Reshaping a minibinder against a putative pre-16S rRNA nuclease

The starting design is an 87-residue helical minibinder, modelled with three of its helices lying against a putative pre-16S rRNA nuclease. All the structures and effects described here come from computer predictions, and none has been checked in the laboratory.

Target sequence: MATAEIEEIPALLKPGQTVAGLDLGTKTIGLAVSDLGLSFAHPRPVIKRVKFTIDAQVLLKALETDKVGVIVIGLPMNMDGTAGPRVQATRAFVRTMQPLTDLPFVFWDERLSTVAVERALIGMDVSRGKRADRIDSAAAAFILQGALDRLHMMRRNDYDAG

Starting binder sequence: DDDRYIIAMLAFESDDPIITFIMNAFYIYRFLMRYAERRGIDEKKVREDFRREVRAVNRNVDGLSPKEVKEKIIEVAEKILRRLLAQ

A model of the two together, with the target as the first chain:
Amino acid sequence: MATAEIEEIPALLKPGQTVAGLDLGTKTIGLAVSDLGLSFAHPRPVIKRVKFTIDAQVLLKALETDKVGVIVIGLPMNMDGTAGPRVQATRAFVRTMQPLTDLPFVFWDERLSTVAVERALIGMDVSRGKRADRIDSAAAAFILQGALDRLHMMRRNDYDAG
Amino acid sequence: DDDRYIIAMLAFESDDPIITFIMNAFYIYRFLMRYAERRGIDEKKVREDFRREVRAVNRNVDGLSPKEVKEKIIEVAEKILRRLLAQ
């Protein structure tokens, strides 16, 4: 129920569980899910936001379908380290979700990954309109992948420590 | 470990050419950055080549099937790798 740190994810997962990534927007919730090996993120259809109680049920059902055991959610800090309204909205969303699920949440500081650079290089800012839902879905996968890559590096470093 | 992104890219399936483009480009970028890092290759040059080649594919992606998109992204990776190996 309480928020967790990224380092805790391996201990929080039961056999057969996956990790989800969320990208909280004003109109959508971007969603991605890991493979069982915690190696790669796979985008899922976005959740169109209507109101919290509906959105929460749609989200929790999707997480159950993919056997999610931990939720990583992007924390969109400003590059100067300040927390704007989007960060506060993200924290509030997690707080309102916590009574509804036993799943732990992990905040992922989006500045700790190369997501913005990857978005720009791939040209995700080039086409709008009909691409918006796909861009939002892929953004969740990039967030989740940043967290998964961090976990991969930690596992490798632990095995190499000696 | 570096091959894991190639494996993920090859295994990735979507009926949506835009999702296919975004995710395959993402996996190839990750592969190329790791490849360059392990070999001490200038990452700026690889990023510039990647940006140019991927944006060329992106301009036409709406008219391609997911299979055609994947084939184009594989061609980008092969082209960039050939340039790196020729150095």

The binder's first helix covers the target's Phe40, with Arg4 and Tyr5 making polar contacts to the target's Asp149. In the following loop, binder Phe12 rests on the target's Pro43. The second helix lays Ile22, Met23 and Phe26 across a largely nonpolar target surface that includes Ala138 and Phe142, while its Arg30 pairs with the target's Glu118 and Asp149. The third helix reaches the target's Leu121 and Arg131. Every substitution below is in the binder, and each mutant is compared with the baseline, the best design up to that point.

Relative to the starting design, Phe26Val/Arg30Phe is predicted to disfavor complex formation. Phe26 spans the target's Glu118, Phe142 and Gln145, whereas the short valine reaches only Phe142. Phenylalanine at position 30 gives up the salt bridges to the target's Glu118 and Asp149 and finds no lasting partner. Either loss could be responsible, and the baseline stays.

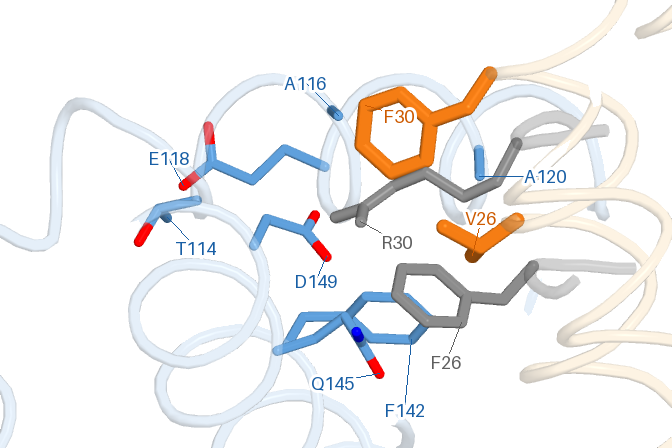
Phe26Val/Arg30Phe near the target's Glu118, Phe142, Gln145 and Asp149, with old side chains in gray, new ones in orange and target residues in blue. Throughout, dashed lines are the polar contacts of just the one model drawn; the text goes by what most predictions agree on, which may be fewer bonds.

If Asn58Arg is made, the binder is expected to bind about equally well. Asn58, on the third helix, hydrogen bonds to the target's Arg131. The longer arginine bonds to the backbone of the target's Ile122 instead, and binder Arg4 gains a hydrogen bond to the backbone of the target's Ser39. The exchange seems to be an even one, so Asn58 remains.

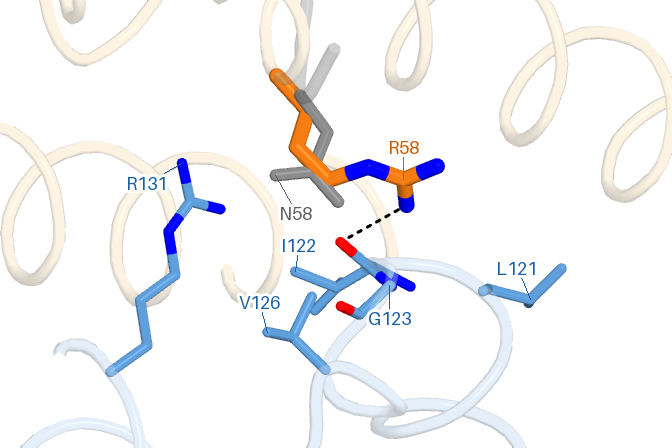
Asn58Arg with the target's Ile122, Val126 and Arg131.

With Met9Ala, the predicted affinity rises. Neither methionine nor alanine at this first-helix position stays in touch with the target. The bond from binder Arg4 to the target's Ser39 appears again, but it brought no gain in the previous mutant, so the contacts do not explain the result. Ala9 joins the baseline.

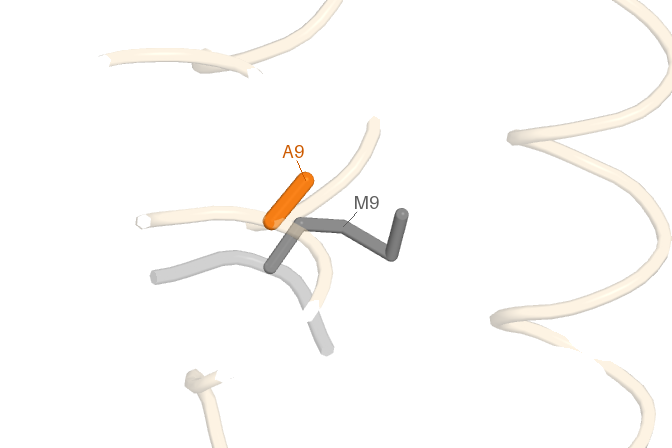
Met9Ala, with no target residue close enough to be drawn.

In the Ile22Ala/Arg30Leu mutant, modelled recognition of the target is about equal to that of the baseline. Ile22 nestles against the target's Arg134, Ile135, Ala138 and Phe142, a patch that alanine only grazes. Leu30 loses the salt bridges and just brushes the target's Thr114. Binder Tyr27 gains contact with the target's Phe40, but it is unclear why such losses cost so little. Neither substitution is kept.

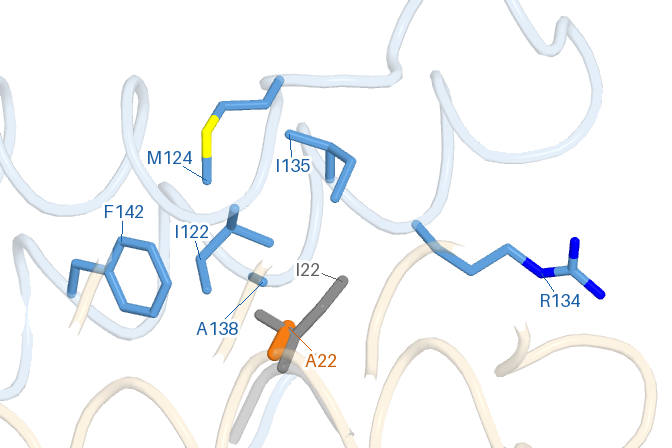
Ile22Ala facing the target's Arg134, Ile135, Ala138 and Phe142.

Arg30Asn/Val61Ala seems, in the model, to disfavor complex formation. The short, neutral asparagine hydrogen bonds to the target's Glu118 but cannot form the salt bridges of arginine. On the third helix, alanine loses the faint contact of Val61 with the target's Arg131. The missing charge is a tempting explanation, but Leu30 was tolerated with a different partner, so the cause is uncertain. The baseline is unchanged.

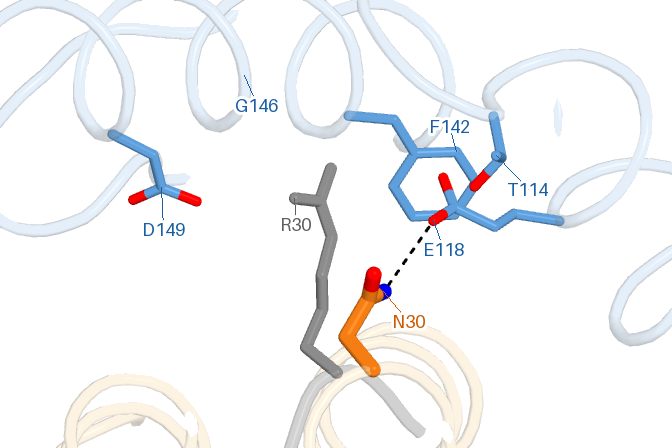
Arg30Asn near the target's Thr114, Glu118 and Asp149.

If Ala8Arg is made, the binder is predicted to bind much worse. Ala8 sits against the target's Phe40, while arginine holds no contact with the target. Nearby, binder Arg4 loses its hold on the target's Ser39, Asp149 and His152. A long, charged side chain probably suits this aromatic patch poorly and displaces the first helix. The substitution is dropped.

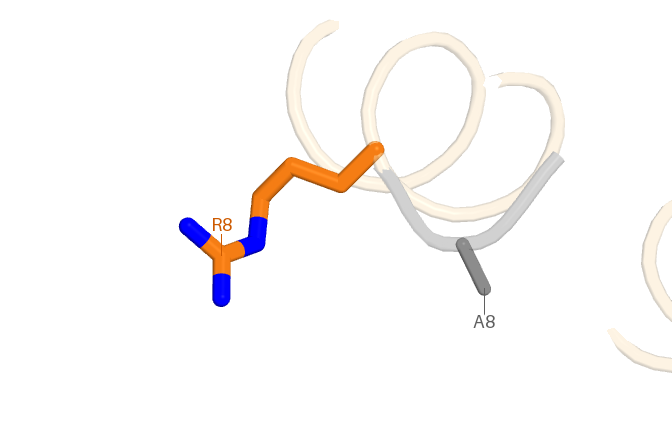
Ala8Arg, with the old binder laid onto the new pose and no target residue close enough to be drawn.

With Ala8Phe/Ile22Leu, the computed affinity rises. Phe8 keeps the contact with the target's Phe40 and extends it to Ser39. Leu22 stays on the target's Arg134, Ile135 and Ala138 and trades Phe142 for Val126, while binder Met23 picks up Phe142. Both changes plausibly improve the nonpolar fit, although this mutant cannot apportion the credit. The pair enters the baseline alongside Ala9.

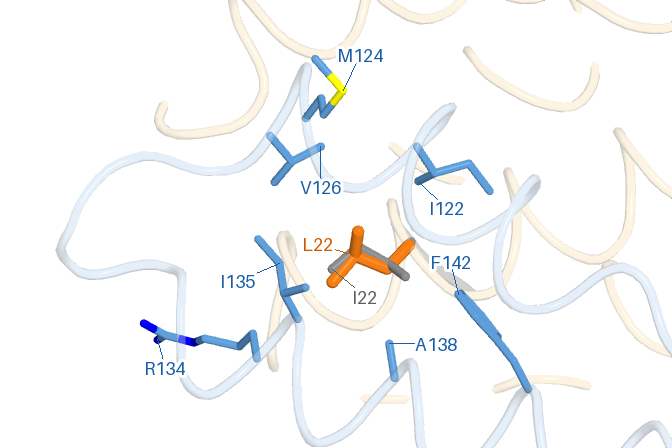
Ile22Leu among the target's Val126, Arg134, Ile135, Ala138 and Phe142.

In the Ser14Val mutant, predicted recognition is poorer than in the baseline. Neither side chain at this loop position holds on to the target. However, the target's His42 loses both its contact with binder Phe12 and its hydrogen bond to the backbone of binder Glu13. Valine branches close to the backbone and may disturb the loop shape that positions these neighbors. Ser14 stays.

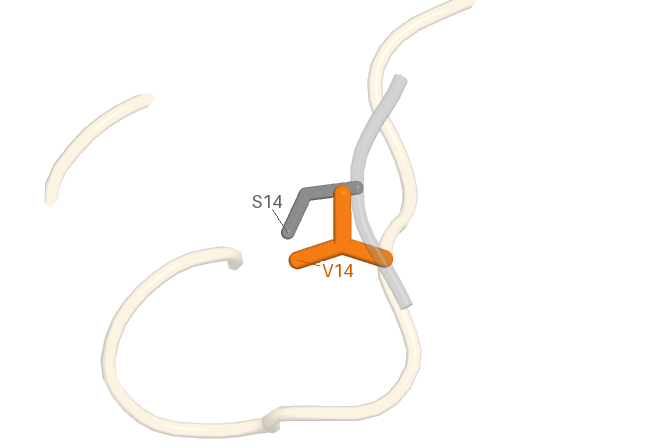
Ser14Val, with no target residue near enough to be shown.

Relative to the baseline, Arg30Lys is predicted to favor complex formation. Lysine keeps the salt bridges to the target's Glu118 and Asp149, though it no longer lies against Glu118 as arginine does. Its smaller charged group may fit more easily between the acids, but the contacts offer no clear reason for the gain. Lys30 is carried forward.

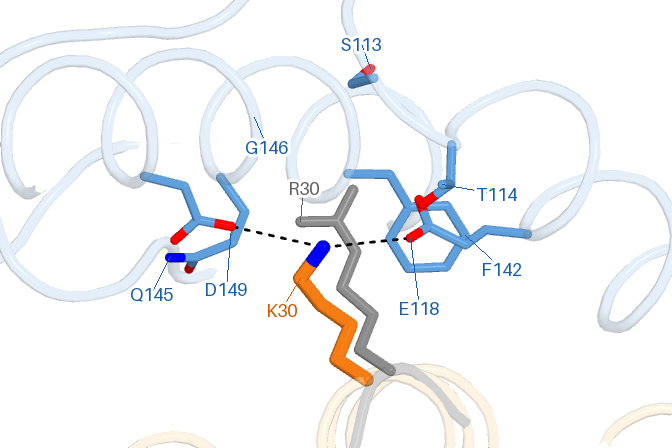
Arg30Lys with the target's Glu118, Gln145 and Asp149.

If Asn58Leu is made, the binder is expected to bind about as well as before. The hydrogen bond to the target's Arg131 gives way to a nonpolar contact with its Val126, and binder Phe50 slips off the target's Leu121. The position appears to accept either chemistry, and the baseline stands.

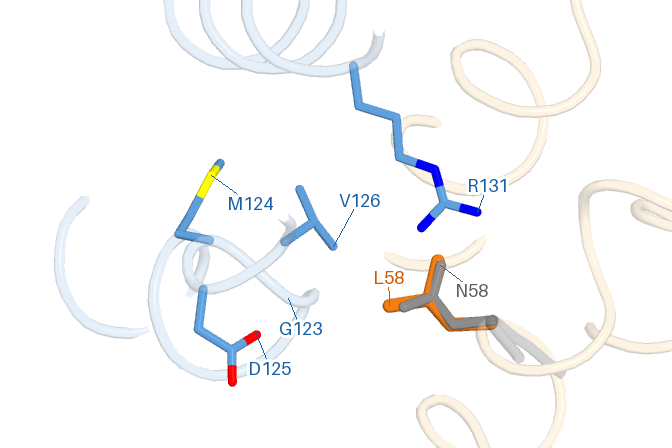
Asn58Leu beside the target's Val126 and Arg131.

With Asn58Ala, the predicted affinity stays roughly where it was. Alanine cannot make the hydrogen bond and only skims the target's Asp125, Val126 and Arg131. Since arginine, leucine and alanine all perform like asparagine, that bond probably contributes little. Asn58 is retained.

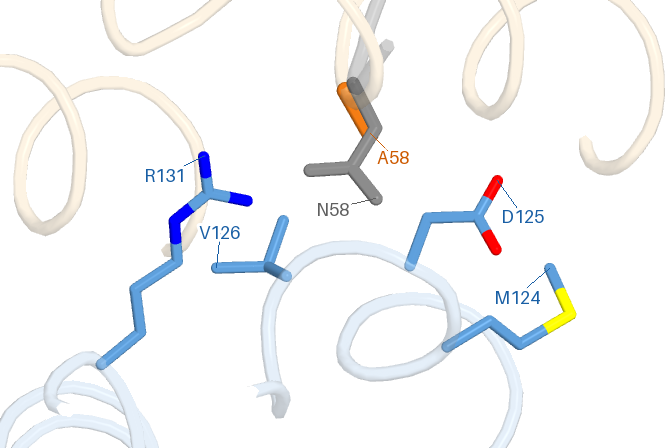
Asn58Ala near the target's Asp125, Val126 and Arg131.

In the Ile19Glu/Phe50Tyr mutant, modelled recognition is far poorer than in the baseline. Ile19, on the second helix, leans on the target's Arg134, but glutamate lies against the target's Pro43 and forms no salt bridge with the arginine. Tyr50 loses the contact of Phe50 with the target's Leu121, and the binder's loop lets go of the target's His42. Both substitutions add polar groups where nonpolar ones sat, which may be costly at either site. Neither is kept.

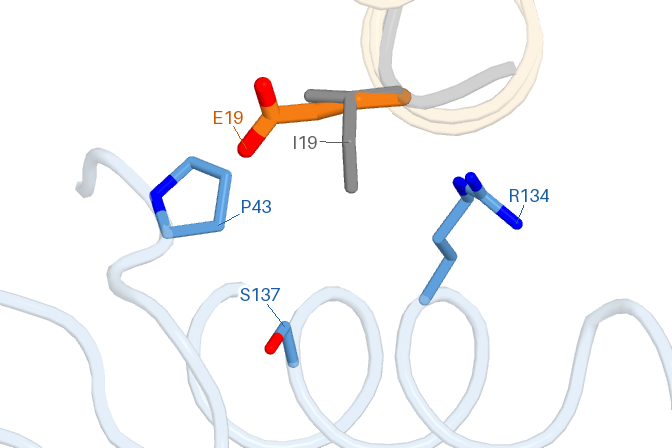
Ile19Glu with the target's Pro43, Arg134 and Ser137.

Ile18Thr/Met23Ile is computed to disfavor complex formation. Thr18 touches the target's Arg131 and Arg134 as isoleucine does, but offers less nonpolar surface. Ile23 keeps the target's Pro43 and Ala138 yet misses Ala141, which the longer, flexible methionine reaches. The loop contacts with the target's His42 are again lost. The two effects cannot be separated, and the baseline stays.

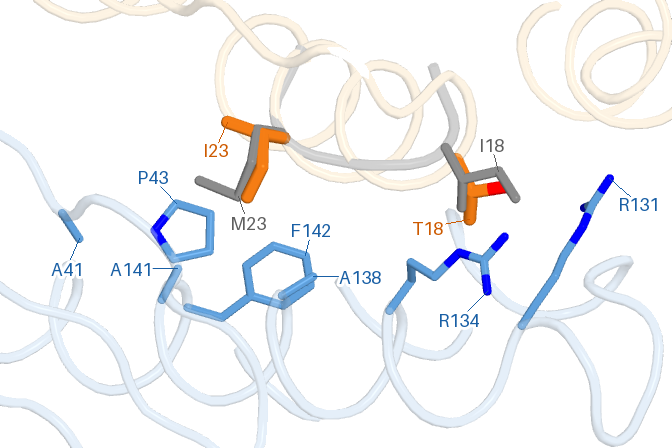
Ile18Thr/Met23Ile near the target's Pro43, Arg131, Arg134, Ala138 and Ala141.

If Phe26Leu is made, the binder is predicted to bind about equally well. Leucine still covers the target's Glu118, Phe142 and Gln145, and binder Phe21 takes over the contact with the target's Ile122 amid other small shifts. A sizeable nonpolar side chain seems sufficient here, even without a ring. Phe26 remains in the baseline.

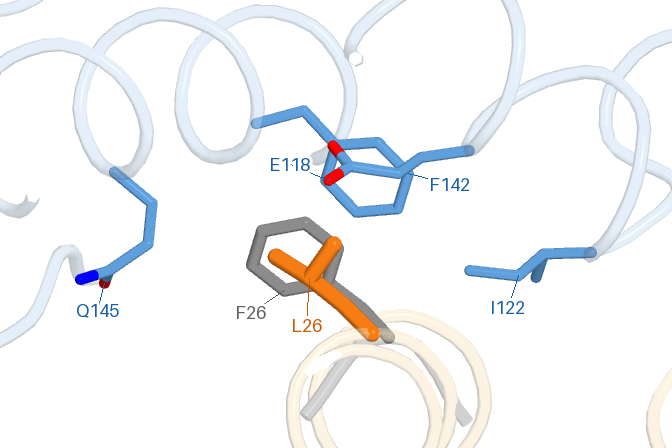
Phe26Leu against the target's Glu118, Ile122, Phe142 and Gln145.

With Arg51Met, the expected affinity is essentially unchanged. Arg51, on the third helix, lies along the target's Leu121 and Met124 without forming a salt bridge. Methionine touches the target's Ala120 and Met124, while binder Leu22 and Ala25 replace Tyr29 against the target's Leu121. The length of the side chain may matter more than its charge. Arg51 is kept.

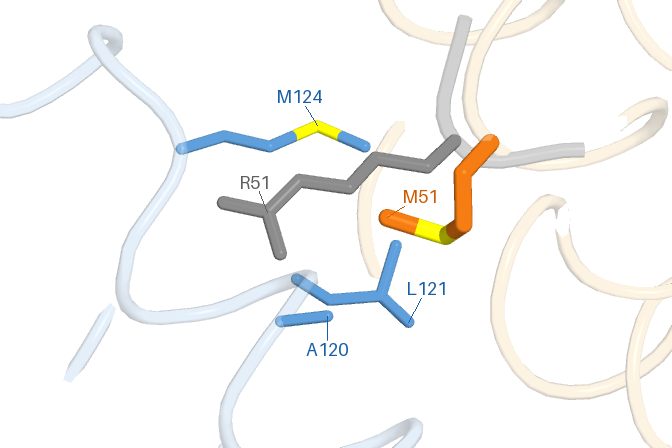
Arg51Met with the target's Ala120, Leu121 and Met124.

In the Phe8Val mutant, predicted recognition is poorer than in the baseline. Valine still meets the target's Phe40 but falls short of Ser39, and binder Phe50 leaves the target's Leu121. This single substitution shows that the model prefers phenylalanine to valine, probably because the ring covers more of the patch. Phe8 stays.

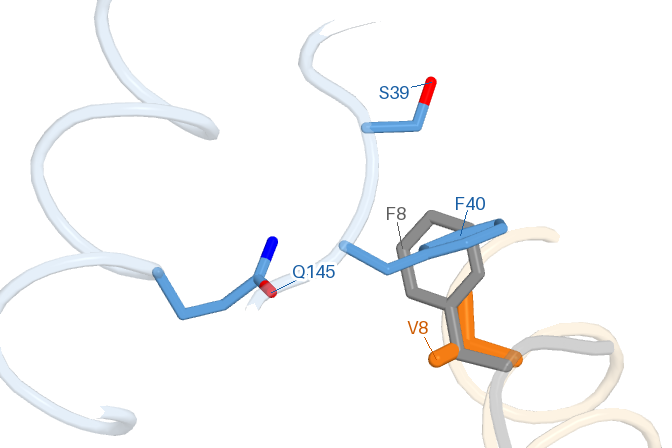
Phe8Val near the target's Ser39, Phe40 and Gln145.

Relative to the baseline, Phe12Leu/Val61Trp is predicted to disfavor complex formation strongly. In the baseline, Phe12 rests on the target's His42 and Pro43, and Val61 only grazes its Arg131. The mutant cannot be placed reliably on the target, so its contacts are unknown. Losing the loop's aromatic ring or crowding the third helix with tryptophan could each be to blame. Both are discarded.

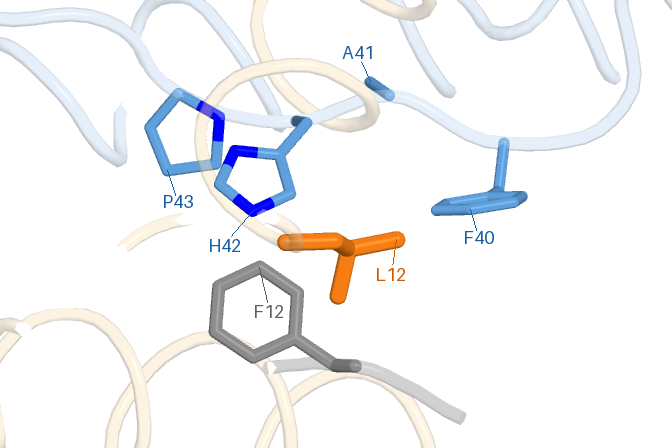
Phe12Leu, with the mutant laid onto the earlier design's pose, near the target's Phe40, His42 and Pro43.

If Phe8Ser/Phe50Leu is made, the binder is expected to bind much worse. The small, polar Ser8 touches the target's Phe40 but not Ser39, while Leu50 preserves the contact with the target's Leu121. The hydrogen bonds from the binder's Glu13 backbone to the target's His42 and from binder Tyr27 to the backbone of the target's Ala41 both disappear. Position 8 is a likely contributor, given the valine result, but Leu50 may share the blame. The baseline is unchanged.

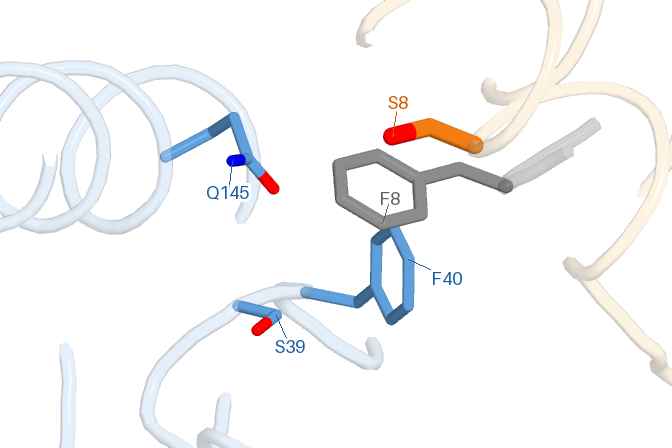
Phe8Ser near the target's Ser39, Phe40 and Gln145.

The best design overall is Ala8Phe/Met9Ala/Ile22Leu/Arg30Lys. It is predicted to bind far better than the starting design, and its interface is modelled with confidence.

Final binder sequence: DDDRYIIFALAFESDDPIITFLMNAFYIYKFLMRYAERRGIDEKKVREDFRREVRAVNRNVDGLSPKEVKEKIIEVAEKILRRLLAQ

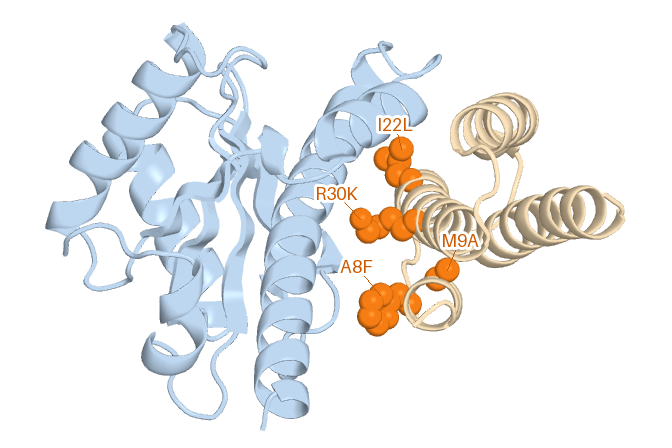
The whole final complex, with the target in pale blue, the binder in pale orange and the side chains that differ from the start as orange spheres.

For this target, the predictions favor broad nonpolar coverage bordered by complementary charges. Binder position 8 does best with phenylalanine over the target's Ser39 and Phe40, next to alanine at position 9. The loop is best left with Phe12 and Ser14, which go with intact contacts to the target's His42. On the second helix, the favored set is Ile18, Ile19, Leu22, Met23 and phenylalanine or leucine at 26, covering the target's surface from Pro43 to Arg134, Ala138 and Phe142. Phe50 adds contact with the target's Leu121, although most of these residues were changed only in pairs.

Lysine is the preferred residue at position 30, between the target's Glu118 and Asp149. The modelled interface also keeps salt bridges from binder Arg4, Asp16 and Asp62 to the target's Asp149, Arg134 and Arg131, respectively, though none of these binder residues was varied. Position 58 tolerates very different side chains, and position 51 accepts methionine. The predictions argue against arginine or valine at 8 and valine at 14, and, with less certainty about the individual substitution, against smaller or more polar replacements for the nonpolar residues at 8, 12, 18, 19 and 50.